User: The target is large ribosomal subunit protein uL29 from Parachlamydiaceae, and the binder is an antibody Fv. Where do they meet?

Target sequence: MYKAKDLRDQSLEELEATYDESCRKLFELQNEFRSQKKRENPHEIKHARKDIARLLTVITEKRRGNQNQTNRG

Starting binder: VH: EVKLVESGGGLVQPGGSRKLSCAASGFTFSLFWMAWVRQAPGKGPEWVAFISTSGKDKYYADTVTGRFTISRENAKNTLYLEMSSLRSEDTAMYYCARVNLGLSDSIPMAYWGQGTSVTVSS VL: DVVMTQTPLSLPVSLGDQASISCRSSQSLVLSENISLLHWYLQKPGQSPKLLIYKASNRFSGVPDRFSGSGSGTDFTLKISRVEAEDLGVYFCSQDLMTPYTFGGGTKLEIK

Predicted structure:
Amino acid sequence: MYKAKDLRDQSLEELEATYDESCRKLFELQNEFRSQKKRENPHEIKHARKDIARLLTVITEKRRGNQNQTNRG
Amino acid sequence: EVKLVESGGGLVQPGGSRKLSCAASGFTFSLFWMAWVRQAPGKGPEWVAFISTSGKDKYYADTVTGRFTISRENAKNTLYLEMSSLRSEDTAMYYCARVNLGLSDSIPMAYWGQGTSVTVSS
Amino acid sequence: DVVMTQTPLSLPVSLGDQASISCRSSQSLVLSENISLLHWYLQKPGQSPKLLIYKASNRFSGVPDRFSGSGSGTDFTLKISRVEAEDLGVYFCSQDLMTPYTFGGGTKLEIK
Repeated sequence: MYKAKDLRDQSLEELEATYDESCRKLFELQNEFRSQKKRENPHEIKHARKDIARLLTVITEKRRGNQNQTNRG
Repeated sequence: EVKLVESGGGLVQPGGSRKLSCAASGFTFSLFWMAWVRQAPGKGPEWVAFISTSGKDKYYADTVTGRFTISRENAKNTLYLEMSSLRSEDTAMYYCARVNLGLSDSIPMAYWGQGTSVTVSS
Repeated sequence: DVVMTQTPLSLPVSLGDQASISCRSSQSLVLSENISLLHWYLQKPGQSPKLLIYKASNRFSGVPDRFSGSGSGTDFTLKISRVEAEDLGVYFCSQDLMTPYTFGGGTKLEIK
């Protein structure tokens, strides 16, 4: 869904809000298997995890880039 | 290094209340979901609650719903668990844990505190 | 809820032995492409659980290569090729595919 390049144009505050919402959506997808039905689209969970990882990567880069010049570990 | 330190446990009478704290350091606390997990003596761990990064979304195990409240103060790097209407089956070591919901090869709850003991004794 | 059943409950060994611990889930833990969200923890006396293996077969950072995990779907195994004293404790499997996240009841690895 999200590409890292497109995310880098957003502010840190916007990215953190999107990250919070994306994590909530992943948790709700996992919660949907709870006792009432099988997972309807396993690719949806996989894509949600990738989106969260991309958001975290860009947020981490912005926090480092804004504060000091350190080699990213 | 990631460090999580729980406090606030102790002996409580049935029906009583207690508030647990978890102090976090060594990572950006506001970017991680957090969990409380408990472990009764001689048993496996049991998930108790999750809280989202902002604290807007809170999720509870059925065994504690309506009695426990998870909360966080991101400015203080602190996670909380307010427990009420305590029962003997709530007796356990209570751990806070950092949750990672990231990549498809995500590492689950890899970082746990040392725990704080809650004993509910009649 | 996904029930995680471990066997044996207690596994007495001599140092240097191979040990094998089984975990069975009540539902498939497959996420996709044979990726299973089954994890193993070791809890030493007086400590919190420590992650050993994630996604059935991946060793966590700092875990010796004498630990290996295998299995898929509902049946999983943790093997220790040569048990050392530091490996003693209680082993737990867990799943995080479905909420609530659940753990097995544990397998105690102890000296004969």

Advisor: The site is mostly helical. The heavy chain covers target Y19, D20, C23 and F27, while the light chain lies against target Q30, F33, R34 and I45. Numbering runs sequentially along each chain, without an antibody scheme. Every complex here is a computed model, so the binding outcomes are predictions too, not measurements.

User: What happens with heavy L101→R and S104→R?

Advisor: In CDR-H3, heavy L101 rests against target C23 and L26, and heavy S104 grazes target R49. The candidate underperforms the starting design in silico, so the start remains our template, the best design so far. No reliable pose emerges, though arginine may fit poorly on a nonpolar patch or beside another arginine.

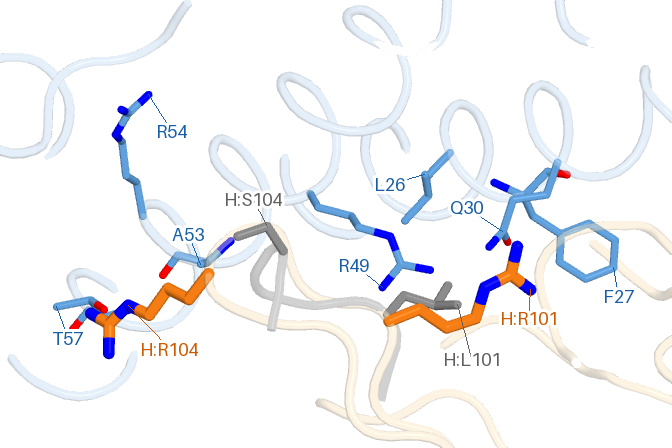
Heavy L101→R and S104→R are overlaid on the template's pose near target L26 and R49, with old side chains gray, new ones orange and target residues blue. Dashes in these pictures mark polar contacts in a single prediction; the description keeps to bonds found in a majority of the models.

User: How about heavy S106→R with light D96→S?

Advisor: Heavy S106 hydrogen-bonds to target R49, and the backbone of light D96 to target Q30. Computed binding goes down sharply. The binder cannot be placed with confidence, but adding positive charge and removing negative charge near target R49 plausibly causes repulsion.

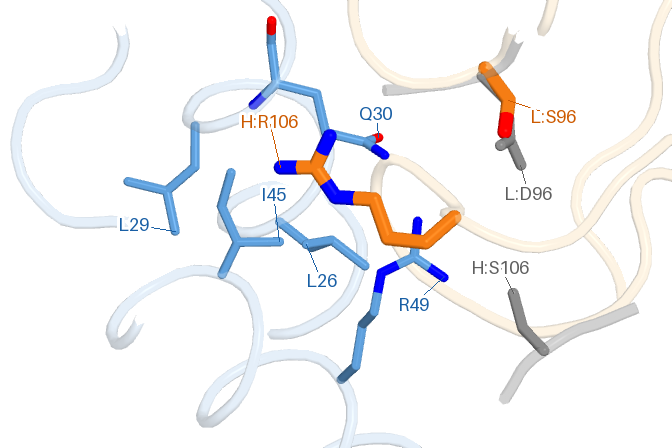
Heavy S106→R and light D96→S are overlaid on the template's pose beside target Q30 and R49.

User: And heavy T53→Y with K56→Y, in CDR-H2?

Advisor: Heavy T53 touches target Y19 and hydrogen-bonds to D20 through both backbone and side chain, while heavy K56 only brushes that aspartate. The pair is predicted to diminish binding greatly. Without a dependable pose, I can only infer that bulky rings crowd a snug polar contact.

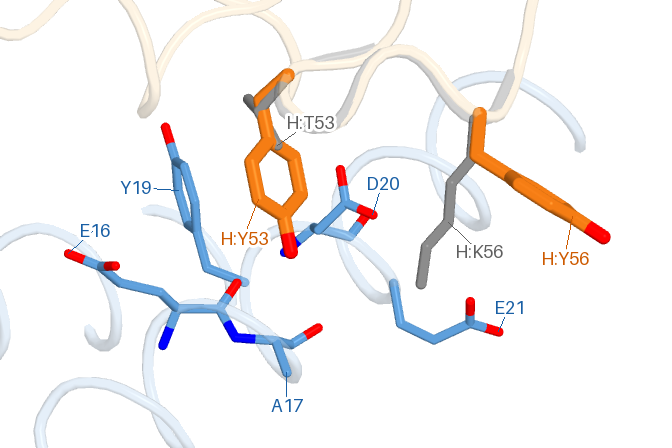
Heavy T53→Y and K56→Y appear on the template's pose near target Y19 and D20.

User: What do heavy L31→F and M109→F do?

Advisor: Heavy L31, in CDR-H1, contacts target E16, Y19, L56 and I59, and its backbone bonds to Y19. Heavy M109 has no stable target contact. This candidate outperforms the template in silico and replaces it.

Heavy F31 now leans on target R63, and heavy F109 still lacks a partner. Heavy W33 gains a hydrogen bond to target D20, and heavy L101 and L103 reach target F27 and L56, respectively. The loops may settle better, though neither substitution can be credited alone.

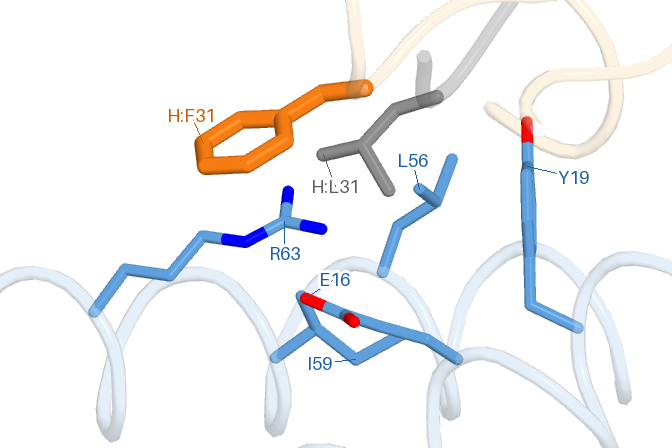
Heavy L31→F is shown among target E16, Y19, L56, I59 and R63.

User: What about light L37→Y and Y101→F?

Advisor: Light L37 lies against target R49. Light Y101, in CDR-L3, touches target F27 and Q30 and hydrogen-bonds to the latter. These substitutions are expected to reduce affinity. Light Y37 keeps its contact, but light F101, lacking the hydroxyl, merely rests on target Q30. The lost bond is a plausible cause.

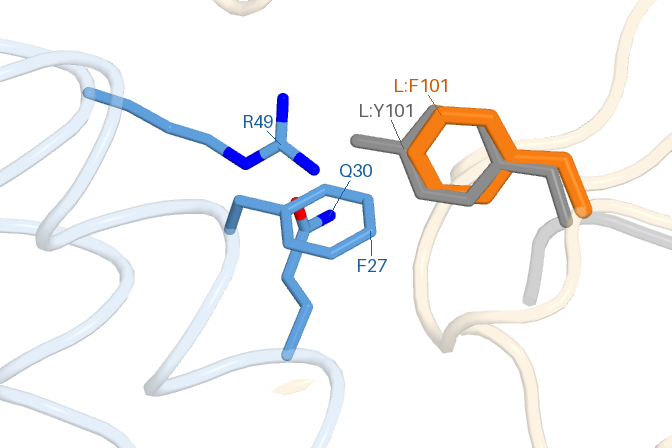
Light Y101→F is shown with target F27, Q30 and R49.

User: How does heavy L101→N with light L31→Y fare?

Advisor: Heavy L101 sits on target C23 and F27, and light L31, in CDR-L1, on target I45 and K46. Computed binding goes down. Light Y31 meets target I45 and hydrogen-bonds to R49, but heavy N101 hardly reaches target C23 and I52. Losing nonpolar packing may cost more than the new bond repays.

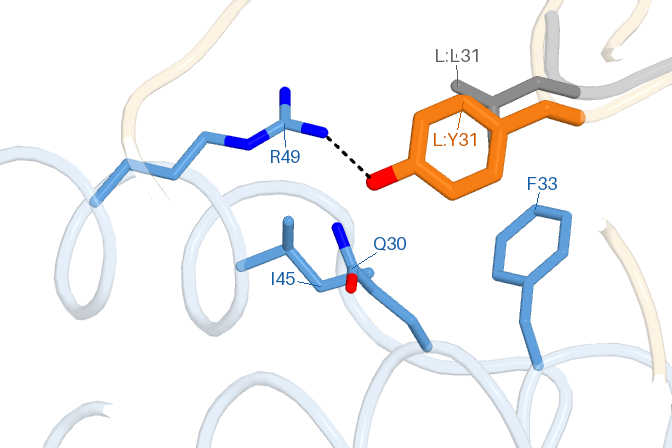
Light L31→Y appears near target I45 and R49, with the old binder superimposed on the new pose.

User: And light V30→L with Y101→E?

Advisor: Light V30 skims target P42, while light Y101 engages target F27 and Q30. The candidate underperforms in silico. Neither new residue holds a steady target contact, suggesting that glutamate cannot supply the reach and flat surface of tyrosine.

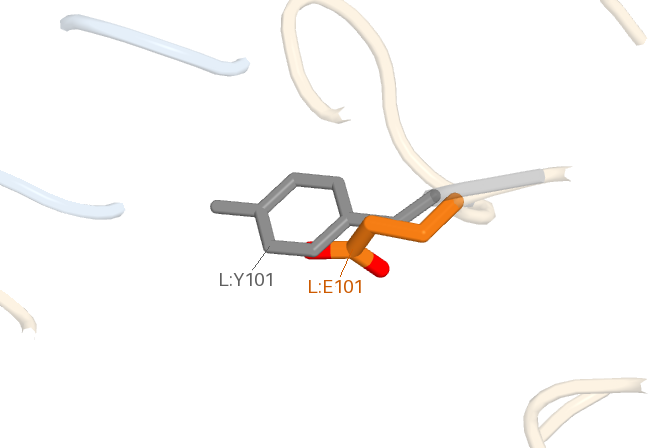
Light Y101→E is shown with the old binder superimposed on the new pose and no target residue close enough to draw.

User: What follows from heavy D57→F and light T99→I?

Advisor: Heavy D57 touches target R24. Light T99 contacts target Q30, hydrogen-bonds to the backbone of target N31, and uses its own backbone to bond to target R34. The pair is predicted to diminish binding. Heavy F57 stays on target R24, and light I99 meets target F27 and retains the R34 bond. Isoleucine has no hydroxyl for target N31, which may contribute.

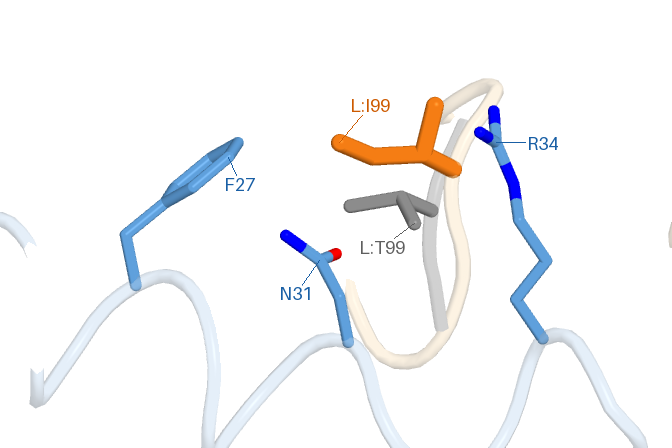
Light T99→I appears beside target F27, N31 and R34, with the old binder superimposed on the new pose.

User: What about heavy W33→Y and S52→T?

Advisor: Heavy W33 spans target C23, R24 and F27 and hydrogen-bonds to D20, which heavy S52 only grazes. Computed binding goes down steeply, and the new pose is uncertain. Tyrosine may be unable to match tryptophan's combination of a broad ring and a well-placed hydrogen-bond donor.

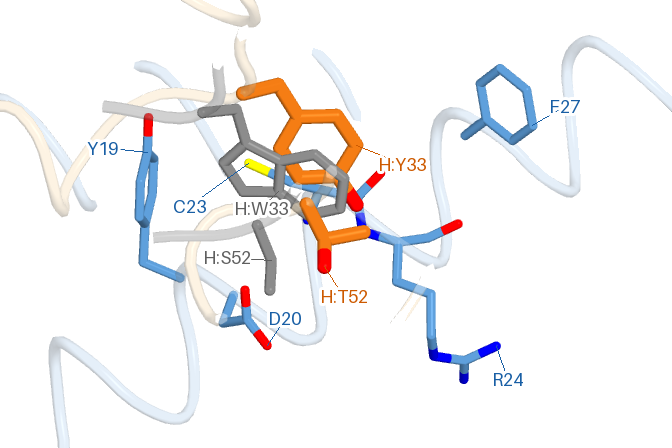
Heavy W33→Y and S52→T are shown with target D20, C23, R24 and F27.

User: How do heavy L101→I and light L31→Q compare?

Advisor: The heavy leucine contacts target C23 and F27, and the light one target I45 and K46. Predicted binding is about unchanged, and the template stays. The pose shifts, with heavy I101 on target C23 and L26, and light Q31 just brushing target Q30 and R49. Heavy F31 gains contacts as heavy W33 and T53 lose some, so the effects may cancel.

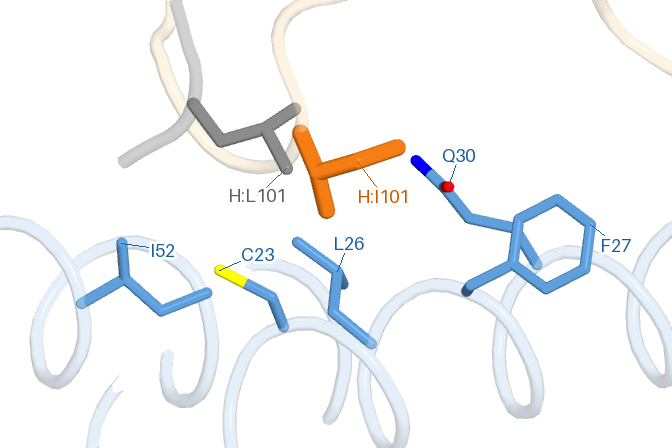
Heavy L101→I is shown among target C23, L26 and F27.

User: And heavy F31→I with N100→D?

Advisor: Heavy F31 rests on target R63, while heavy N100, in CDR-H3, has no lasting target contact. The combination is expected to enhance affinity and becomes the template. Heavy I31 still meets target R63, heavy D100 finds no steady partner, and light T99 regains target F27. These small differences do not clearly explain the gain.

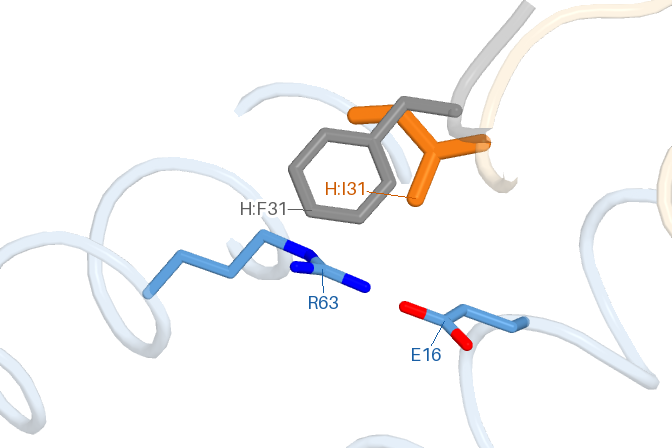
Heavy F31→I is shown beside target E16 and R63.

User: What do heavy I31→A and D57→E change?

Advisor: Heavy I31 lies against target R63, and heavy D57 now scarcely reaches target R24. The candidate roughly ties in silico and is not carried forward. Heavy A31 only skims target Y19 and R63, whereas the longer heavy E57 settles against target R24, perhaps compensating.

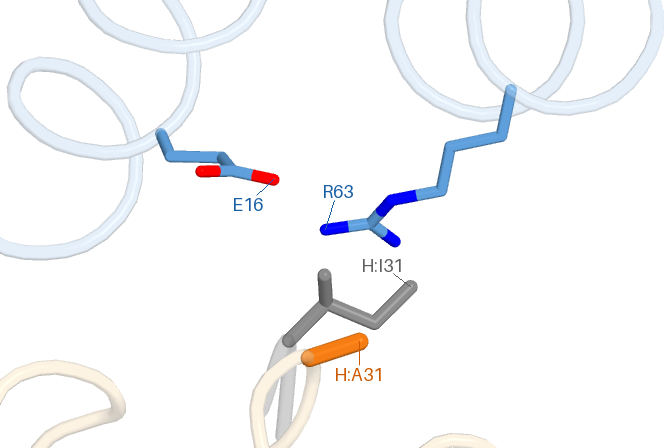
Heavy I31→A is shown near target E16 and R63.

User: How about heavy I31→F with L103→I?

Advisor: Heavy I31 contacts target R63, and heavy L103, in CDR-H3, contacts target L56. This pair is predicted to boost binding, making it the new template. Both positions keep their partners, so the contacts offer no clear explanation. Isoleucine's branching might steady the loop, but its effect is not isolated.

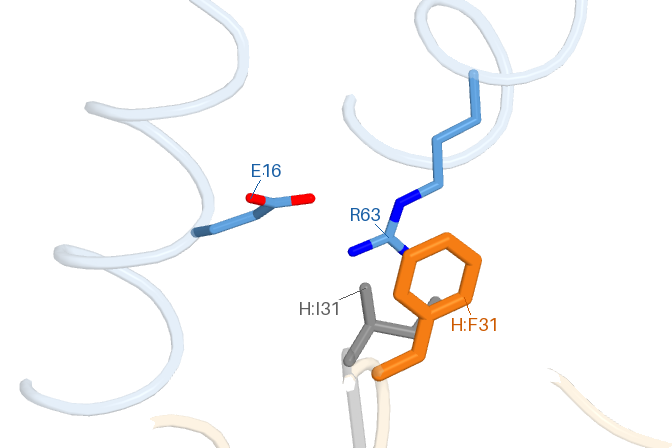
Heavy I31→F is shown with target E16 and R63.

User: What happens with light S32→T and D96→E?

Advisor: Light S32 touches target K46. Light D96 forms a salt bridge with target R49 and a backbone hydrogen bond to target Q30. The candidate underperforms by a wide margin in silico. Light T32 only grazes target P42, light E96 hardly reaches target Q30 and R49, and heavy W33 loses target D20. Both substitutions preserve chemistry while adding a carbon, suggesting a tight geometric fit at one or both positions.

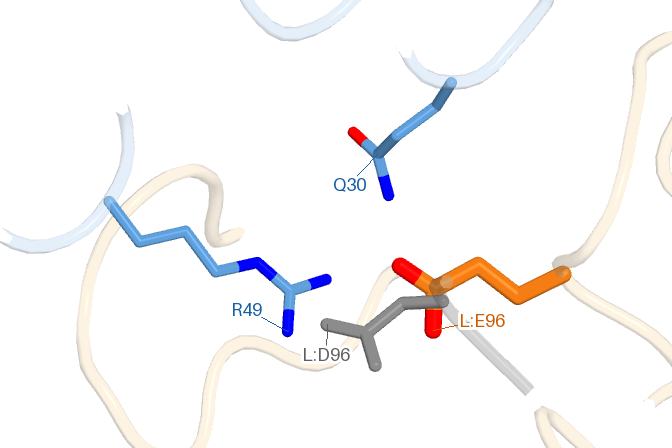
Light D96→E is shown beside target Q30 and R49.

User: And light S32→T paired with heavy I103→L?

Advisor: Light S32 meets target K46, and heavy I103 meets target L56. Computed binding goes down markedly. Light T32 has no stable contact, heavy L103 only brushes target L56, and hydrogen bonds to target D20 are lost. The recurrence casts suspicion on light T32, although it never appears alone.

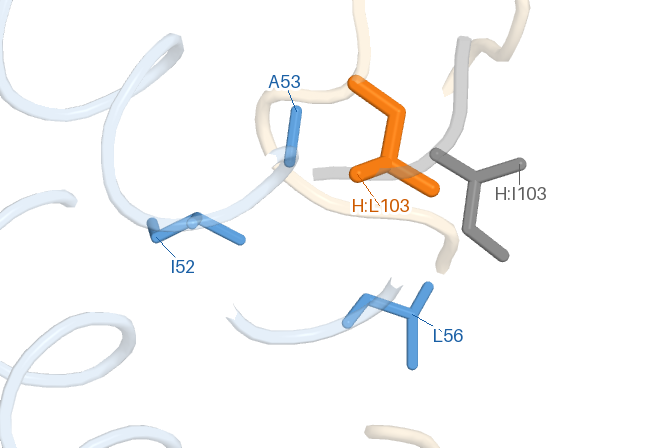
Heavy I103→L appears near target I52, A53 and L56, with the old binder superimposed on the new pose.

User: What about heavy F31→E and light K55→Q?

Advisor: Heavy F31 leans on target R63, and light K55, in CDR-L2, sits near the similarly charged target R49. The pair is expected to reduce affinity substantially. Heavy E31 forms a salt bridge with target R63, touches I59 and bonds through its backbone to Y19, while light Q55 has no steady contact. These local changes look favorable and do not explain the drop. The cost may lie elsewhere, as heavy W33 and T53 lose packing against target D20.

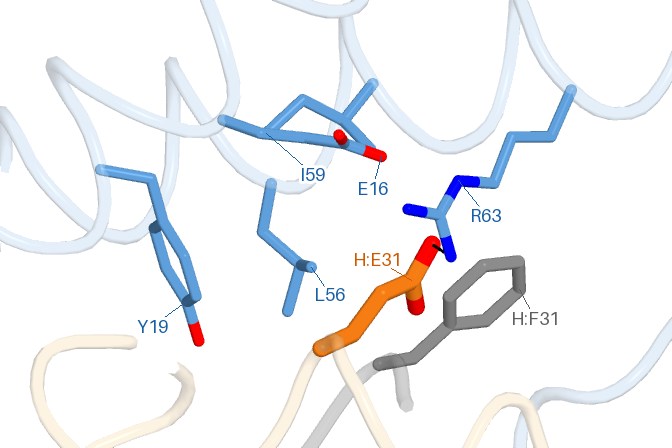
Heavy F31→E is shown among target E16, Y19, I59 and R63.

User: How does heavy I103→L with light P100→W fare?

Advisor: Heavy I103 rests on target L56, and light P100, in CDR-L3, on target R34. The substitutions are predicted to diminish binding severely. Heavy L103 keeps its partner and light W100 spreads over target F27, N31 and R34, but heavy W33 and T53 lose contacts with target D20. Replacing a rigid proline with a large ring may unseat the binder, though the leucine could contribute too.

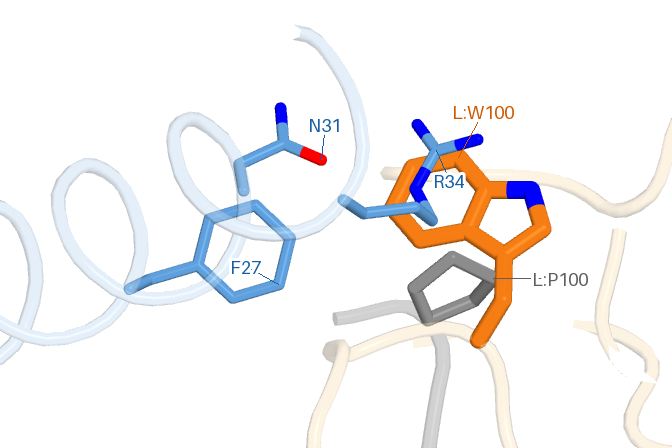
Light P100→W is shown with target F27, N31 and R34.

User: Which design is best overall?

Advisor: It is the template carrying heavy L31→F, N100→D, L103→I and M109→F, with the light chain unchanged. It far outperforms the start in silico, and its modeled interface is moderately confident.

Final binder: VH: EVKLVESGGGLVQPGGSRKLSCAASGFTFSFFWMAWVRQAPGKGPEWVAFISTSGKDKYYADTVTGRFTISRENAKNTLYLEMSSLRSEDTAMYYCARVDLGISDSIPFAYWGQGTSVTVSS VL: DVVMTQTPLSLPVSLGDQASISCRSSQSLVLSENISLLHWYLQKPGQSPKLLIYKASNRFSGVPDRFSGSGSGTDFTLKISRVEAEDLGVYFCSQDLMTPYTFGGGTKLEIK

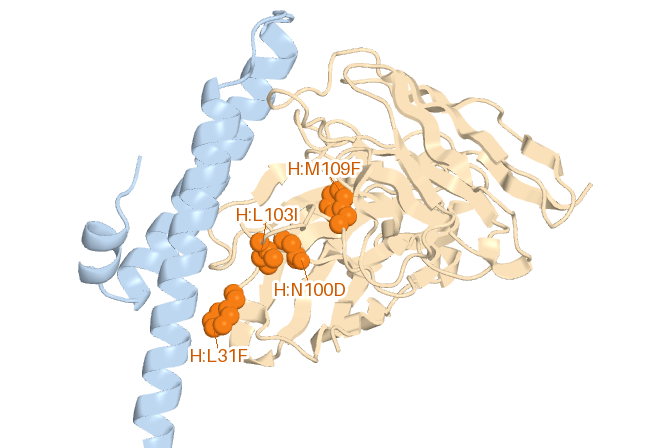
The whole final complex shows the target in pale blue and the binder in pale orange, with side chains that differ from the start as orange spheres.

User: What does this target want from a binder?

Advisor: Because substitutions come in pairs, individual preferences are inferences. On the heavy chain, the predictions favor small hydroxyl residues at 53 and 54 and tryptophan at 33, all bonding to target D20. Aromatic heavy F50 and Y59 and an aliphatic residue at heavy 101 cover the patch around target C23 and F27. Heavy 31 accepts phenylalanine or isoleucine against target R63, and heavy I103 suits target L56.

On the light chain, they favor aspartate at 96 for target R49, tyrosine at 101 for target Q30, threonine at 99 for the backbone of target N31, and compact S32 and P100 beside target K46 and R34.

They argue against arginines near target R49, bulky rings at heavy 53 or light 100, and polar residues at heavy 101. An added salt bridge or broader contact is no guarantee of better predicted binding, especially when the contacts around target D20 and Q30 loosen.